Minibinder variants against ribonuclease VapC

The target was ribonuclease VapC from Phyllobacteriaceae.

Target sequence: MSGYLLDTSILSAFAPGRPALAKDVANWIVAQGEKQTLFIPVIAITEIEKGIRKLDRAGAKNRADSLTVWLNDTIEGFADQILAVNADIARRAGRMEEAVSAKGKNPGLADILIAATAVANGLTVVTANVRHFEALDVWCWNILQDPPSLD

Starting binder sequence: DEGLSPAQIRDKRNNRRFNFIFKNLLSQATDWYDESGGDPAARDFLQNIKSLQADYQEKAAARERAYAQ

The two are predicted to dock like this:
């Protein structure tokens, strides 16, 4: 399988109230969506829900409600292209975590699970935070800094 | 879902995903246009997204016509 796994940072860039994406990024998203090559790791939904609950607790209720509607739409829209963490991915994540710890690095478990999901499915991680994945032996790309040229 | 082939179910899901993508892109472009007081770059971006949406909708309609045969 080839394609792209959108991490939390990139998926969040679609949220209401966020700045418009660059033209080349928007065109690329539409093109990859047409090829059915855009995937979301289930962990990104966990991270976004956590952020929504934090906003609600802080009293930013209108923003939390808006993001809740958006997240529901995201889950419905991506459907079978939201990739779960199965046992194979979980075992890969365990191996990755041990290996990076041996190198003295401590990326968060969410990033490790995203990387393991990408490797297991042959996907490139699209992220605004390539430094989070540097030690995790996964292909990654900051599309916001290095947008593709689609002619 | 009833009576749909696997290809039709996949296309229906893909249409739903595209409607979500276009909804978000149009919302961001519209906010930019409104907040900027009608910036021509925001207008051009909005027109680009609307053009991509129209192209997708035409392709989706063609697939639906093919299924009806």
């Amino acid at each position: 399988m080839s394609g792209y796994l959108l991490d939390t940072s990139i998926l969040s860039a679609f949220a209401p109230g966020r700045p418009a994406l660059a033209k080349d990024v928007a065109n690329w998203i539409v093109a990859q969506g047409e090829k059915q090559t855009l995937f979301i790791p289930v962990i990104a939904i966990t991270e976004i829900e956590k952020g929504i609950r934090k906003l609600d607790r802080a009293g930013a209720k209108n923003r939390a409600d808006s993001l809740t509607v958006w997240l529901n739409d995201t889950i419905e829209g991506f459907a079978d292209q939201i990739l779960a963490v199965n046992a194979d991915i979980a075992r890969r994540a365990g191996r990755m975590e041990e290996a990076v710890s041996a190198k003295g690095k401590n990326p968060g478990l969410a990033d490790i699970l995203i990387a393991a999901t990408a490797v297991a499915n042959g996907l490139t991680v699209v992220t605004a935070n390539v430094r989070h994945f540097e030690a995790l032996d996964v292909w990654c790309w900051n599309i916001l800094q290095d947008p593709p040229s689609l002619d | 879902d009833e009576g749909l082939s696997p290809a039709q179910i996949r296309d229906k899901r893909n249409n739903r995903r595209f409607n979500f993508i276009f909804k978000n892109l149009l919302s961001q472009a519209t906010d930019w246009y409104d907040e900027s007081g009608g910036d021509p770059a925001a207008r051009d971006f909005l027109q680009n997204i609307k053009s991509l949406q129209a192209d997708y909708q035409e392709k989706a309609a063609a697939r639906e016509r093919a299924y009806a045969q």

All structures and binding effects described here came from computation, not experiment.

Variant 1. The replacements N14D and Q28M together decreased predicted affinity relative to the starting design, which remained the baseline. On the binder's first helix, Asn14 had rested against target Gln36, while Gln28 had hydrogen-bonded to the backbone of target Ala13 and touched Ala20. Methionine cannot donate such a bond, but the variant could not be placed reliably on the target, so the cause stayed uncertain.

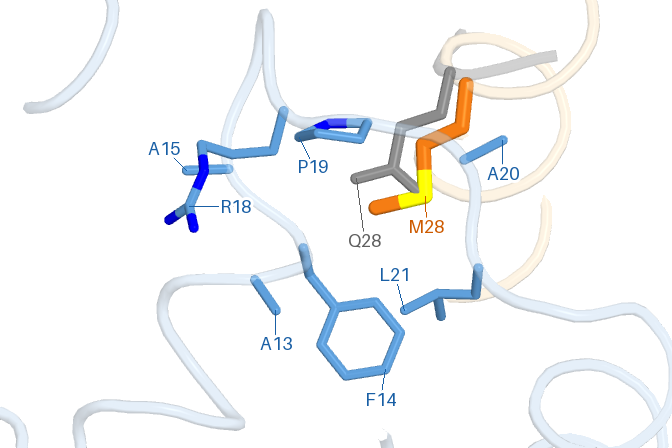
Q28M is shown near target Ala13, Phe14 and Ala20, with the old side chain gray, the new one orange and target residues blue. These views use one predicted model apiece and draw its polar contacts as dashes; the text goes by what most predictions agree on, which may be fewer bonds.

Variant 2. L25A was far inferior by the score and was not kept. Binder Leu25, on the first helix, had leaned on target Ala26. The model gave no dependable arrangement for this complex either, although trimming leucine to a methyl group plausibly removed needed hydrophobic packing.

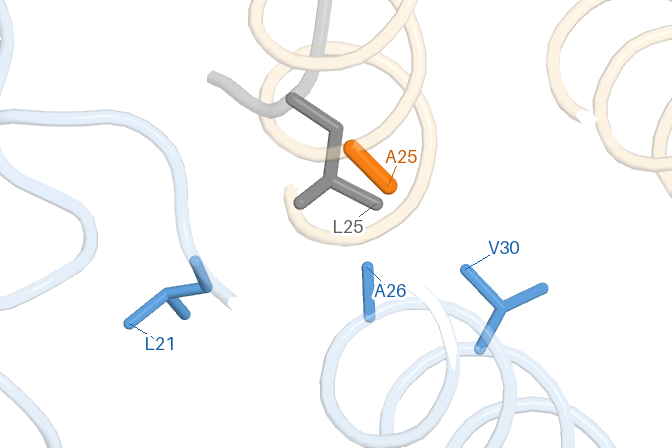
L25A is shown with target Leu21, Ala26 and Val30.

Variant 3. With F22I, predicted affinity increased greatly, and this variant became the baseline. Both side chains at this first-helix position contacted target Val30. Elsewhere, binder Arg17 gained hydrogen bonds to target Gln36 and the Phe78 backbone, while binder Arg16, Phe20 and Leu25 lost contact with target Glu76, Trp70 and Ala26, respectively. The helix may have settled differently, but the local contacts did not explain so large a gain.

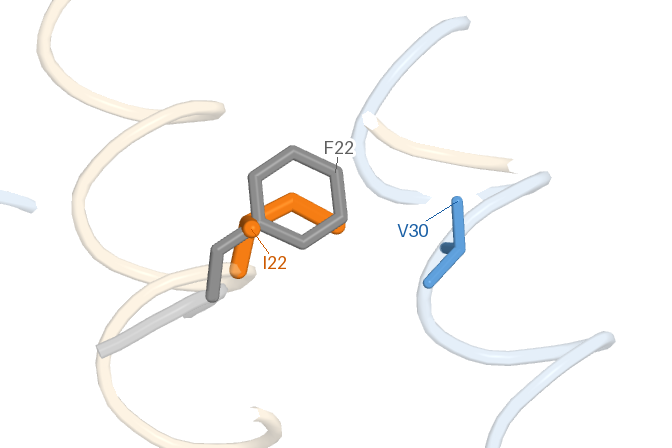
F22I appears beside target Val30.

Variant 4. The pair F18M and F20W was superior by the score, and both were carried forward. Binder Met18 kept the contacts with target Gly33 and Glu34 but gave up Val30. At binder position 20, also on the first helix, phenylalanine had lain against target Asp73, Thr74, Gly77 and Phe78. Tryptophan left Gly77, reached target Leu11, Phe14 and Trp70 as well, and hydrogen-bonded to Thr74. Its larger ring and indole NH probably suited this aromatic pocket, though the variant did not separate the two replacements.

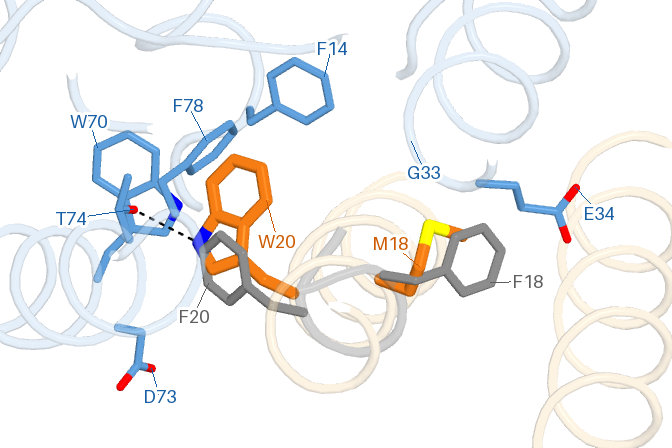
F20W and F18M are shown with target Phe14, Gly33, Glu34, Trp70, Thr74 and Phe78.

Variant 5. Predicted affinity decreased when N24S was combined with N48V, and the baseline stood. Binder Ser24 still touched target Phe14 but lacked asparagine's hydrogen bond to target Trp70. On the binder's second helix, Val48 lost the hydrogen bond to target Asn27 and only grazed that residue and target Lys23. The salt bridge from binder Arg13 to target Asp80 also disappeared. Any of these polar losses could have contributed.

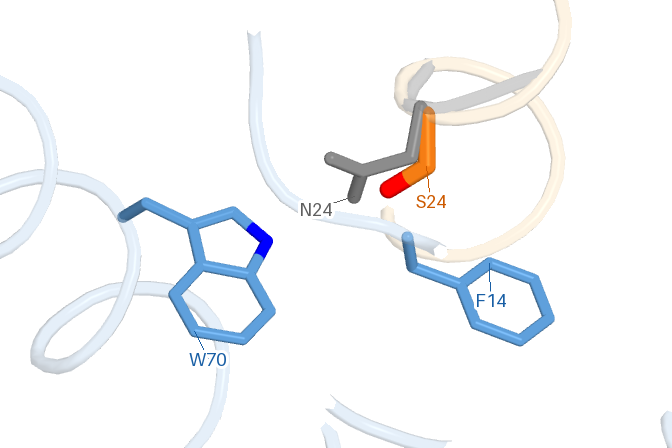
N24S is shown next to target Phe14 and Trp70.

Variant 6. N24Q left predicted affinity about the same and was not adopted. Like asparagine, binder Gln24 contacted target Phe14 and hydrogen-bonded to Trp70, although binder Ile21 parted from target Ile29. The site apparently had room for an extra methylene when the amide was preserved.

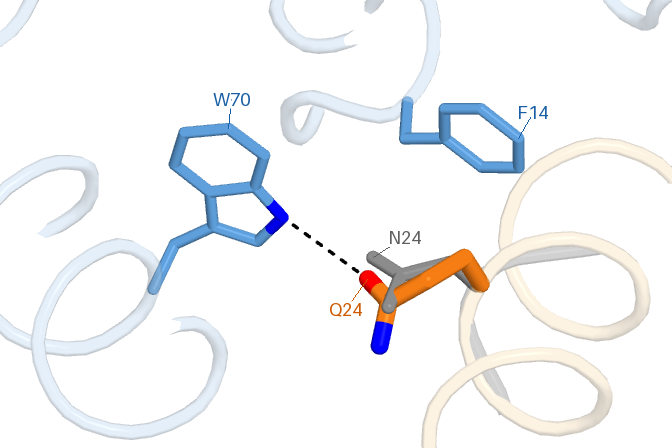
N24Q appears with target Phe14 and Trp70.

Variant 7. Q28V was inferior to the baseline by the score. Binder Val28 stayed against target Ala20 but lost the hydrogen bond to the Ala13 backbone, and binder Ile21 again lost target Ile29. Since that last change had been tolerated in variant 6, the likelier cause was that a short, nonpolar side chain could not engage the target's backbone.

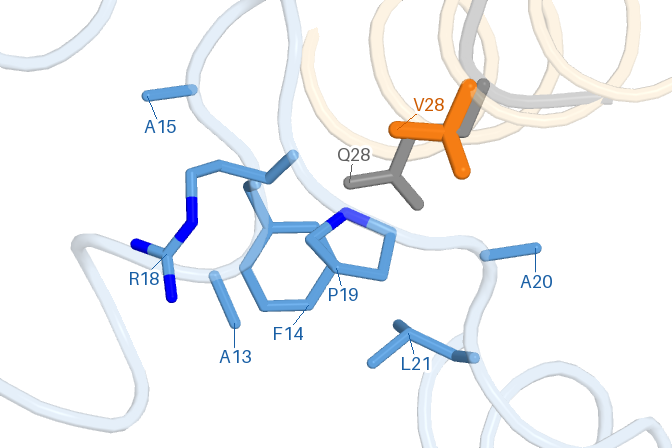
Q28V is shown near target Ala13, Phe14, Ala15 and Ala20.

Variant 8. Combining Q28D with N48L decreased predicted affinity, so neither was retained. Binder Asp28 touched target Ala20 without bonding to the Ala13 backbone; a charged carboxylate has no hydrogen to offer a carbonyl. Binder Leu48 lay against target Lys23 and Asn27 but could not hydrogen-bond to the latter. A new salt bridge between binder Arg16 and target Glu76 apparently did not compensate.

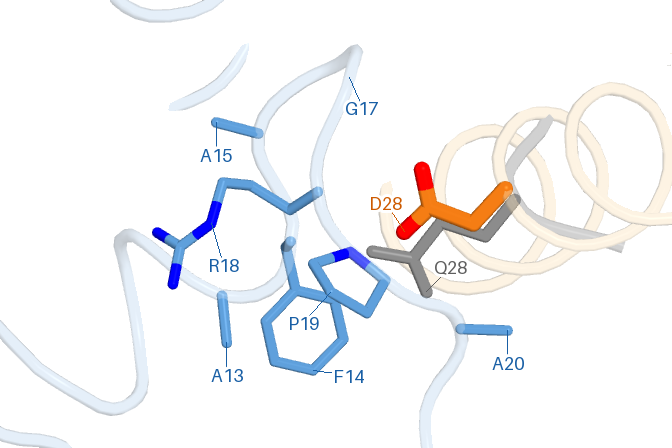
Q28D is shown with target Ala13, Phe14, Gly17 and Ala20.

Variant 9. Predicted affinity decreased sharply with L25R, leaving the baseline in place. Binder Arg25 contacted target Phe14 and Ala26, just as leucine did in the baseline. Nearby, binder Ile21 shifted from target Ile29 to Val30, and binder Asn24 lost target Phe14. With the partners of position 25 unchanged, the penalty probably reflected the cost of placing a charged group among nonpolar side chains.

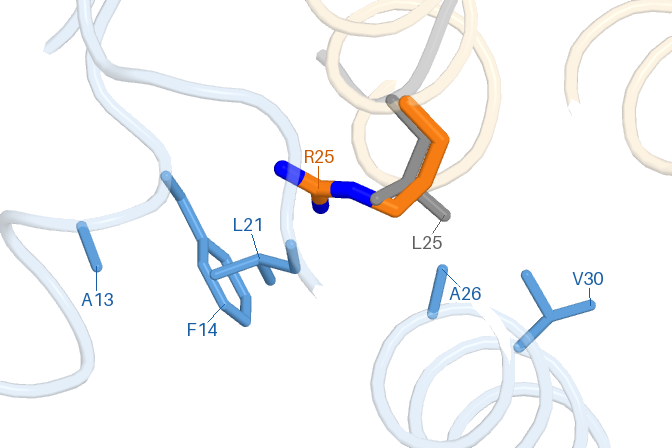
L25R appears among target Ala13, Phe14, Leu21, Ala26 and Val30.

Variant 10. The variant carrying W20F and I49K was far inferior by the score and was set aside. Returning binder position 20 to phenylalanine removed the contacts with target Leu11 and Phe14 and the hydrogen bond to Thr74. On the second helix, binder Ile49 had only skimmed target Ala26, whereas Lys49 hydrogen-bonded to target Asn27. The result was consistent with a pocket that preferred tryptophan, but the lysine may have carried its own cost.

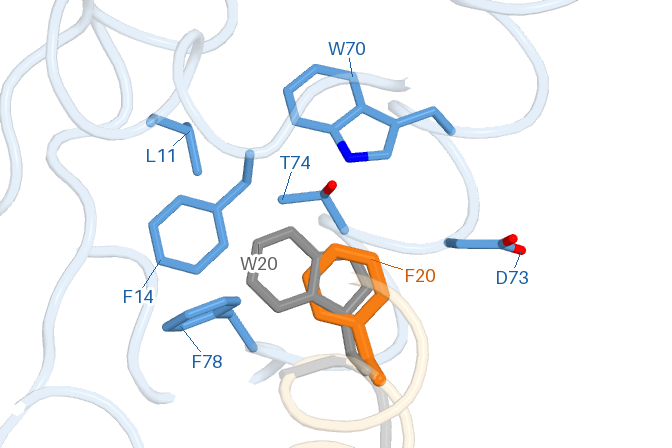
W20F is shown with target Leu11, Phe14, Trp70, Asp73, Thr74 and Phe78.

Variant 11. F45R was about level with the baseline by the score and was not carried forward. Binder Phe45, on the second helix, had covered target Ala20, Leu21, Lys23 and Ala26, where a loop runs into a helix. Arginine contacted target Ala22 and Lys23 and hydrogen-bonded to the Leu21 backbone. That bond may have offset the lost aromatic packing.

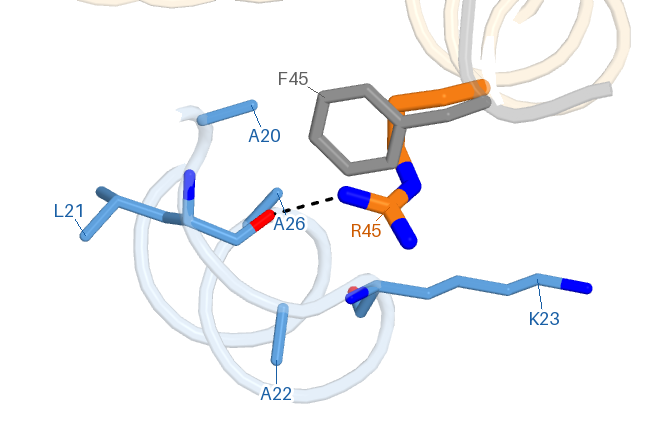
F45R is shown beside target Ala20, Leu21, Ala22, Lys23 and Ala26.

Variant 12. F45D together with N48L made no clear difference to predicted affinity, and the baseline was kept. Both new side chains packed only against target Lys23, and the hydrogen bond to target Asn27 was gone. Meanwhile, binder Gln28 gained hydrogen bonds to the backbone of target Phe14 and Ala15, perhaps balancing the losses. The tolerance of N48L here suggested that Q28D had been the more costly replacement in variant 8.

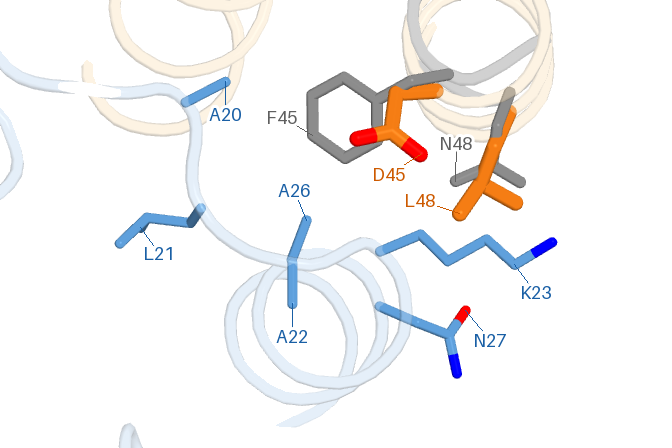
F45D and N48L appear with target Ala20, Leu21, Lys23, Ala26 and Asn27.

Variant 13. W20V with I21D produced a large decrease in predicted affinity, and both were dropped. Of tryptophan's partners, binder Val20 retained only target Asp73. Binder Asp21 lost isoleucine's contact with target Ile29 and scarcely reached target Phe14 and Phe78. Binder Arg17 also exchanged its hydrogen bonds to target Gln36, Gly77 and Phe78 for bonding to the Gly33 backbone. Emptying the pocket and setting a charge beside it were both plausible causes.

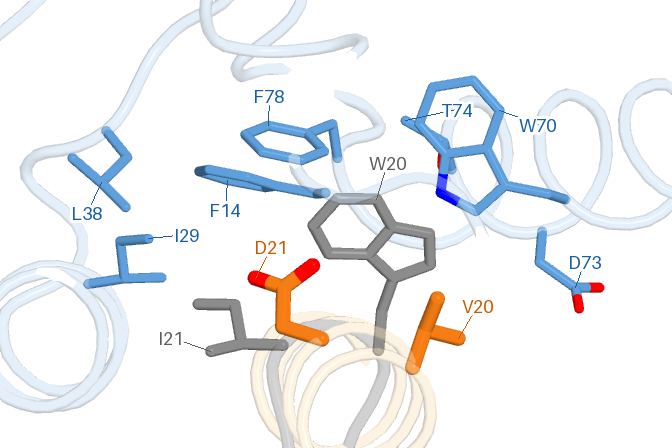
W20V and I21D are shown with target Phe14, Ile29, Trp70, Asp73 and Phe78.

Variant 14. By the score, L25S was far inferior to the baseline. Binder Ser25 lost target Ala26 and made only marginal contact with Phe14, while binder Ile21 picked up target Val30. Taken with the alanine and arginine variants, this suggested that position 25 needed both bulk and nonpolar character.

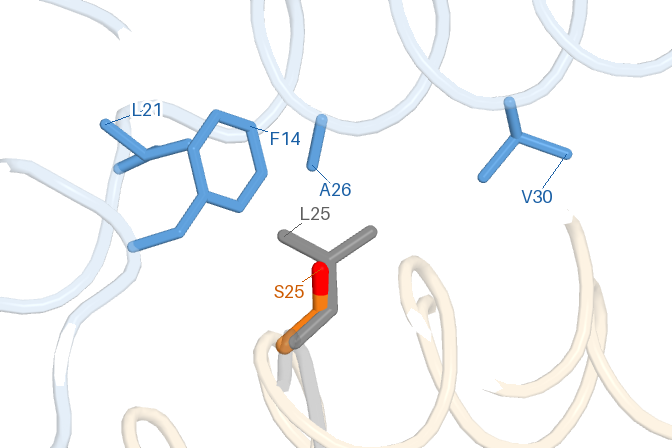
L25S is shown near target Phe14, Leu21, Ala26 and Val30.

Variant 15. N14Q and L25F jointly decreased predicted affinity and were not kept. Binder Gln14 added hydrogen bonds to the backbone of target Gly33 and Glu34, and binder Phe25 extended beyond target Phe14 and Ala26 to Leu21, Ile29 and Val30. However, binder Arg13 lost its salt bridge to target Asp80, and binder Arg17 its hydrogen bond to target Gln36. The rigid ring may have crowded the interface, but the contacts gave no firm explanation.

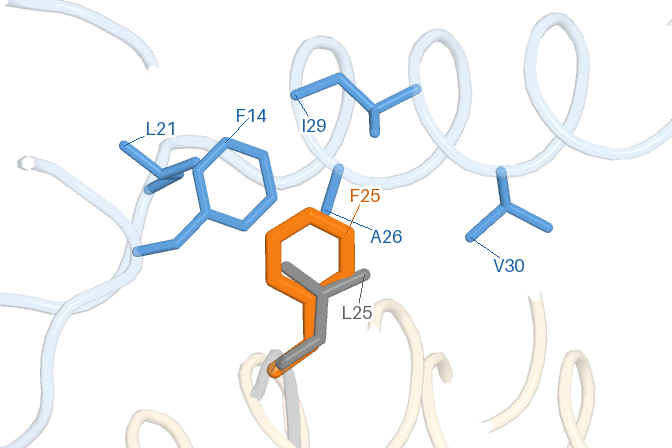
L25F appears among target Phe14, Leu21, Ala26, Ile29 and Val30.

Variant 16. With I22F and F45Y, predicted affinity increased, giving a new baseline. Binder Tyr45 kept phenylalanine's packing and added a hydrogen bond to the backbone of target Leu21. Binder Ile22 had lacked a steady target contact since variant 4, and Phe22 restored the one with target Val30. Binder Asn14 and Gln28 also gained hydrogen bonds to the backbone of target Gly33 and Phe14, respectively. Neither replacement could be credited alone: reversing F22I may have suited the altered interface, or tyrosine may have outweighed its cost.

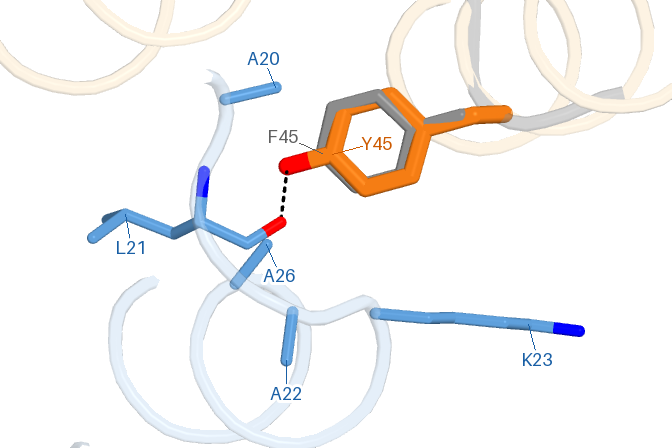
F45Y is shown with target Ala20, Leu21, Ala22, Lys23 and Ala26.

Variant 17. Q8E plus R13K was comparable to the baseline by the score and did not displace it. Binder position 8, early in the first helix, had no lasting target contact with either side chain. Binder Arg13 by now only brushed target Gly77 and Asp80, and lysine did likewise with the same charge, so there was probably little to lose.

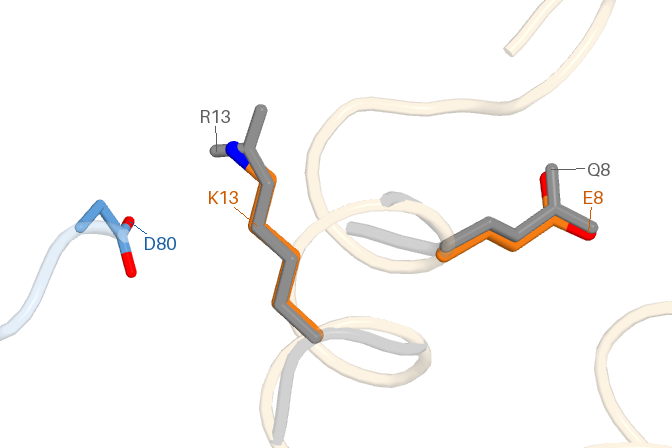
R13K and Q8E are shown with target Asp80.

Variant 18. Predicted affinity held roughly steady with N14H and R16K, and neither was adopted. Binder His14 preserved the interactions with target Gly33 and Gln36 and added packing and a backbone hydrogen bond at target Glu34. Binder Lys16, like arginine, hardly reached target Glu76 and Gly77. Extra polar contacts here may have done little more than replace bonds to water.

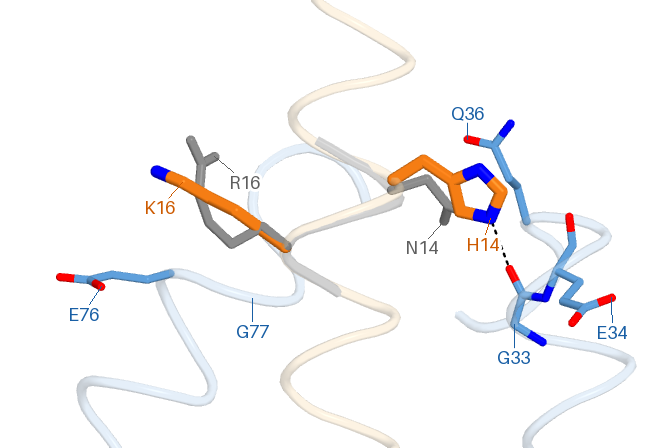
N14H and R16K appear with target Gly33, Glu34, Gln36, Glu76 and Gly77.

Variant 19. N19A combined with A62E left predicted affinity essentially unchanged, and the baseline stayed. Neither binder position 19 on the first helix nor position 62 on the second engaged the target consistently, before or after replacement, which probably explained the tolerance.

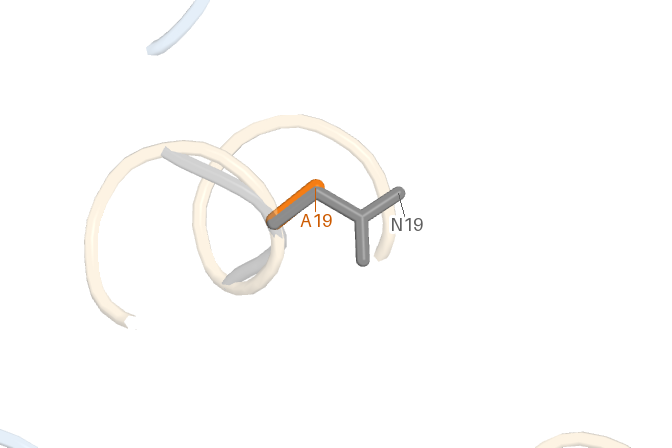
N19A is shown with no target residue close enough to be drawn.

The best design overall was variant 16, which was far superior to the start by the score and had a confidently predicted interface. It differed from the start by F18M, F20W and F45Y, position 22 having returned to phenylalanine.

Final binder sequence: DEGLSPAQIRDKRNNRRMNWIFKNLLSQATDWYDESGGDPAARDYLQNIKSLQADYQEKAAARERAYAQ

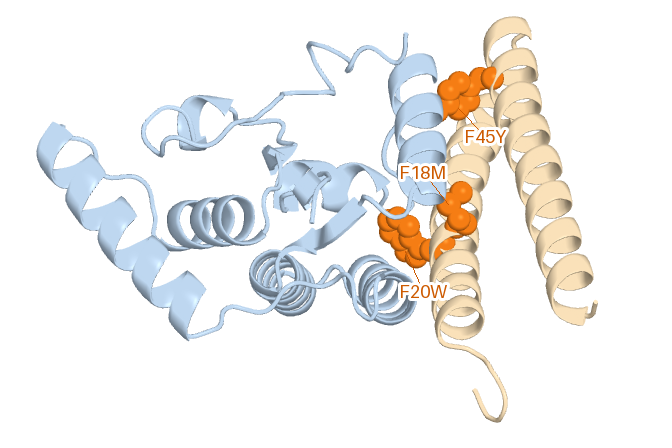
The whole final complex is shown with the target pale blue, the binder pale orange and the side chains that differ from the start as orange spheres.

The predictions favored a binder with a hydrophobic core on its first helix. Binder Trp20 filled the pocket lined by target Leu11, Phe14, Trp70 and Phe78 and hydrogen-bonded to Thr74, binder Ile21 met target Ile29, and binder Leu25 lay against target Phe14 and Ala26. Position 25 gave the clearest evidence, since alanine, serine and arginine each caused a large predicted loss alone; phenylalanine, tried only in a pair, was also inferior. Smaller residues at position 20 and a charge at 21 appeared in far inferior variants, always alongside another replacement. Binder Met18 and Phe22 covered target Val30, though methionine was never tested alone and isoleucine at 22 had been strongly preferred in the starting design.

Around that core, the predictions favored side chains able to hydrogen-bond: glutamine at binder position 28 for the backbone of target Ala13 to Ala15, an amide at 24 for target Trp70, and tyrosine at the otherwise tolerant position 45 for the backbone of target Leu21. Binder Arg17, Lys23 and Lys59 formed modelled salt bridges with target Asp80, Asp73 and Glu34, respectively, but were never varied. Binder positions 8, 13, 14, 16, 19, 48 and 62 each accepted a replacement within a pair, with no clear gain. By these predictions, the changes to avoid were shrinking or charging the hydrophobic core and removing the hydrogen-bond donor at position 28.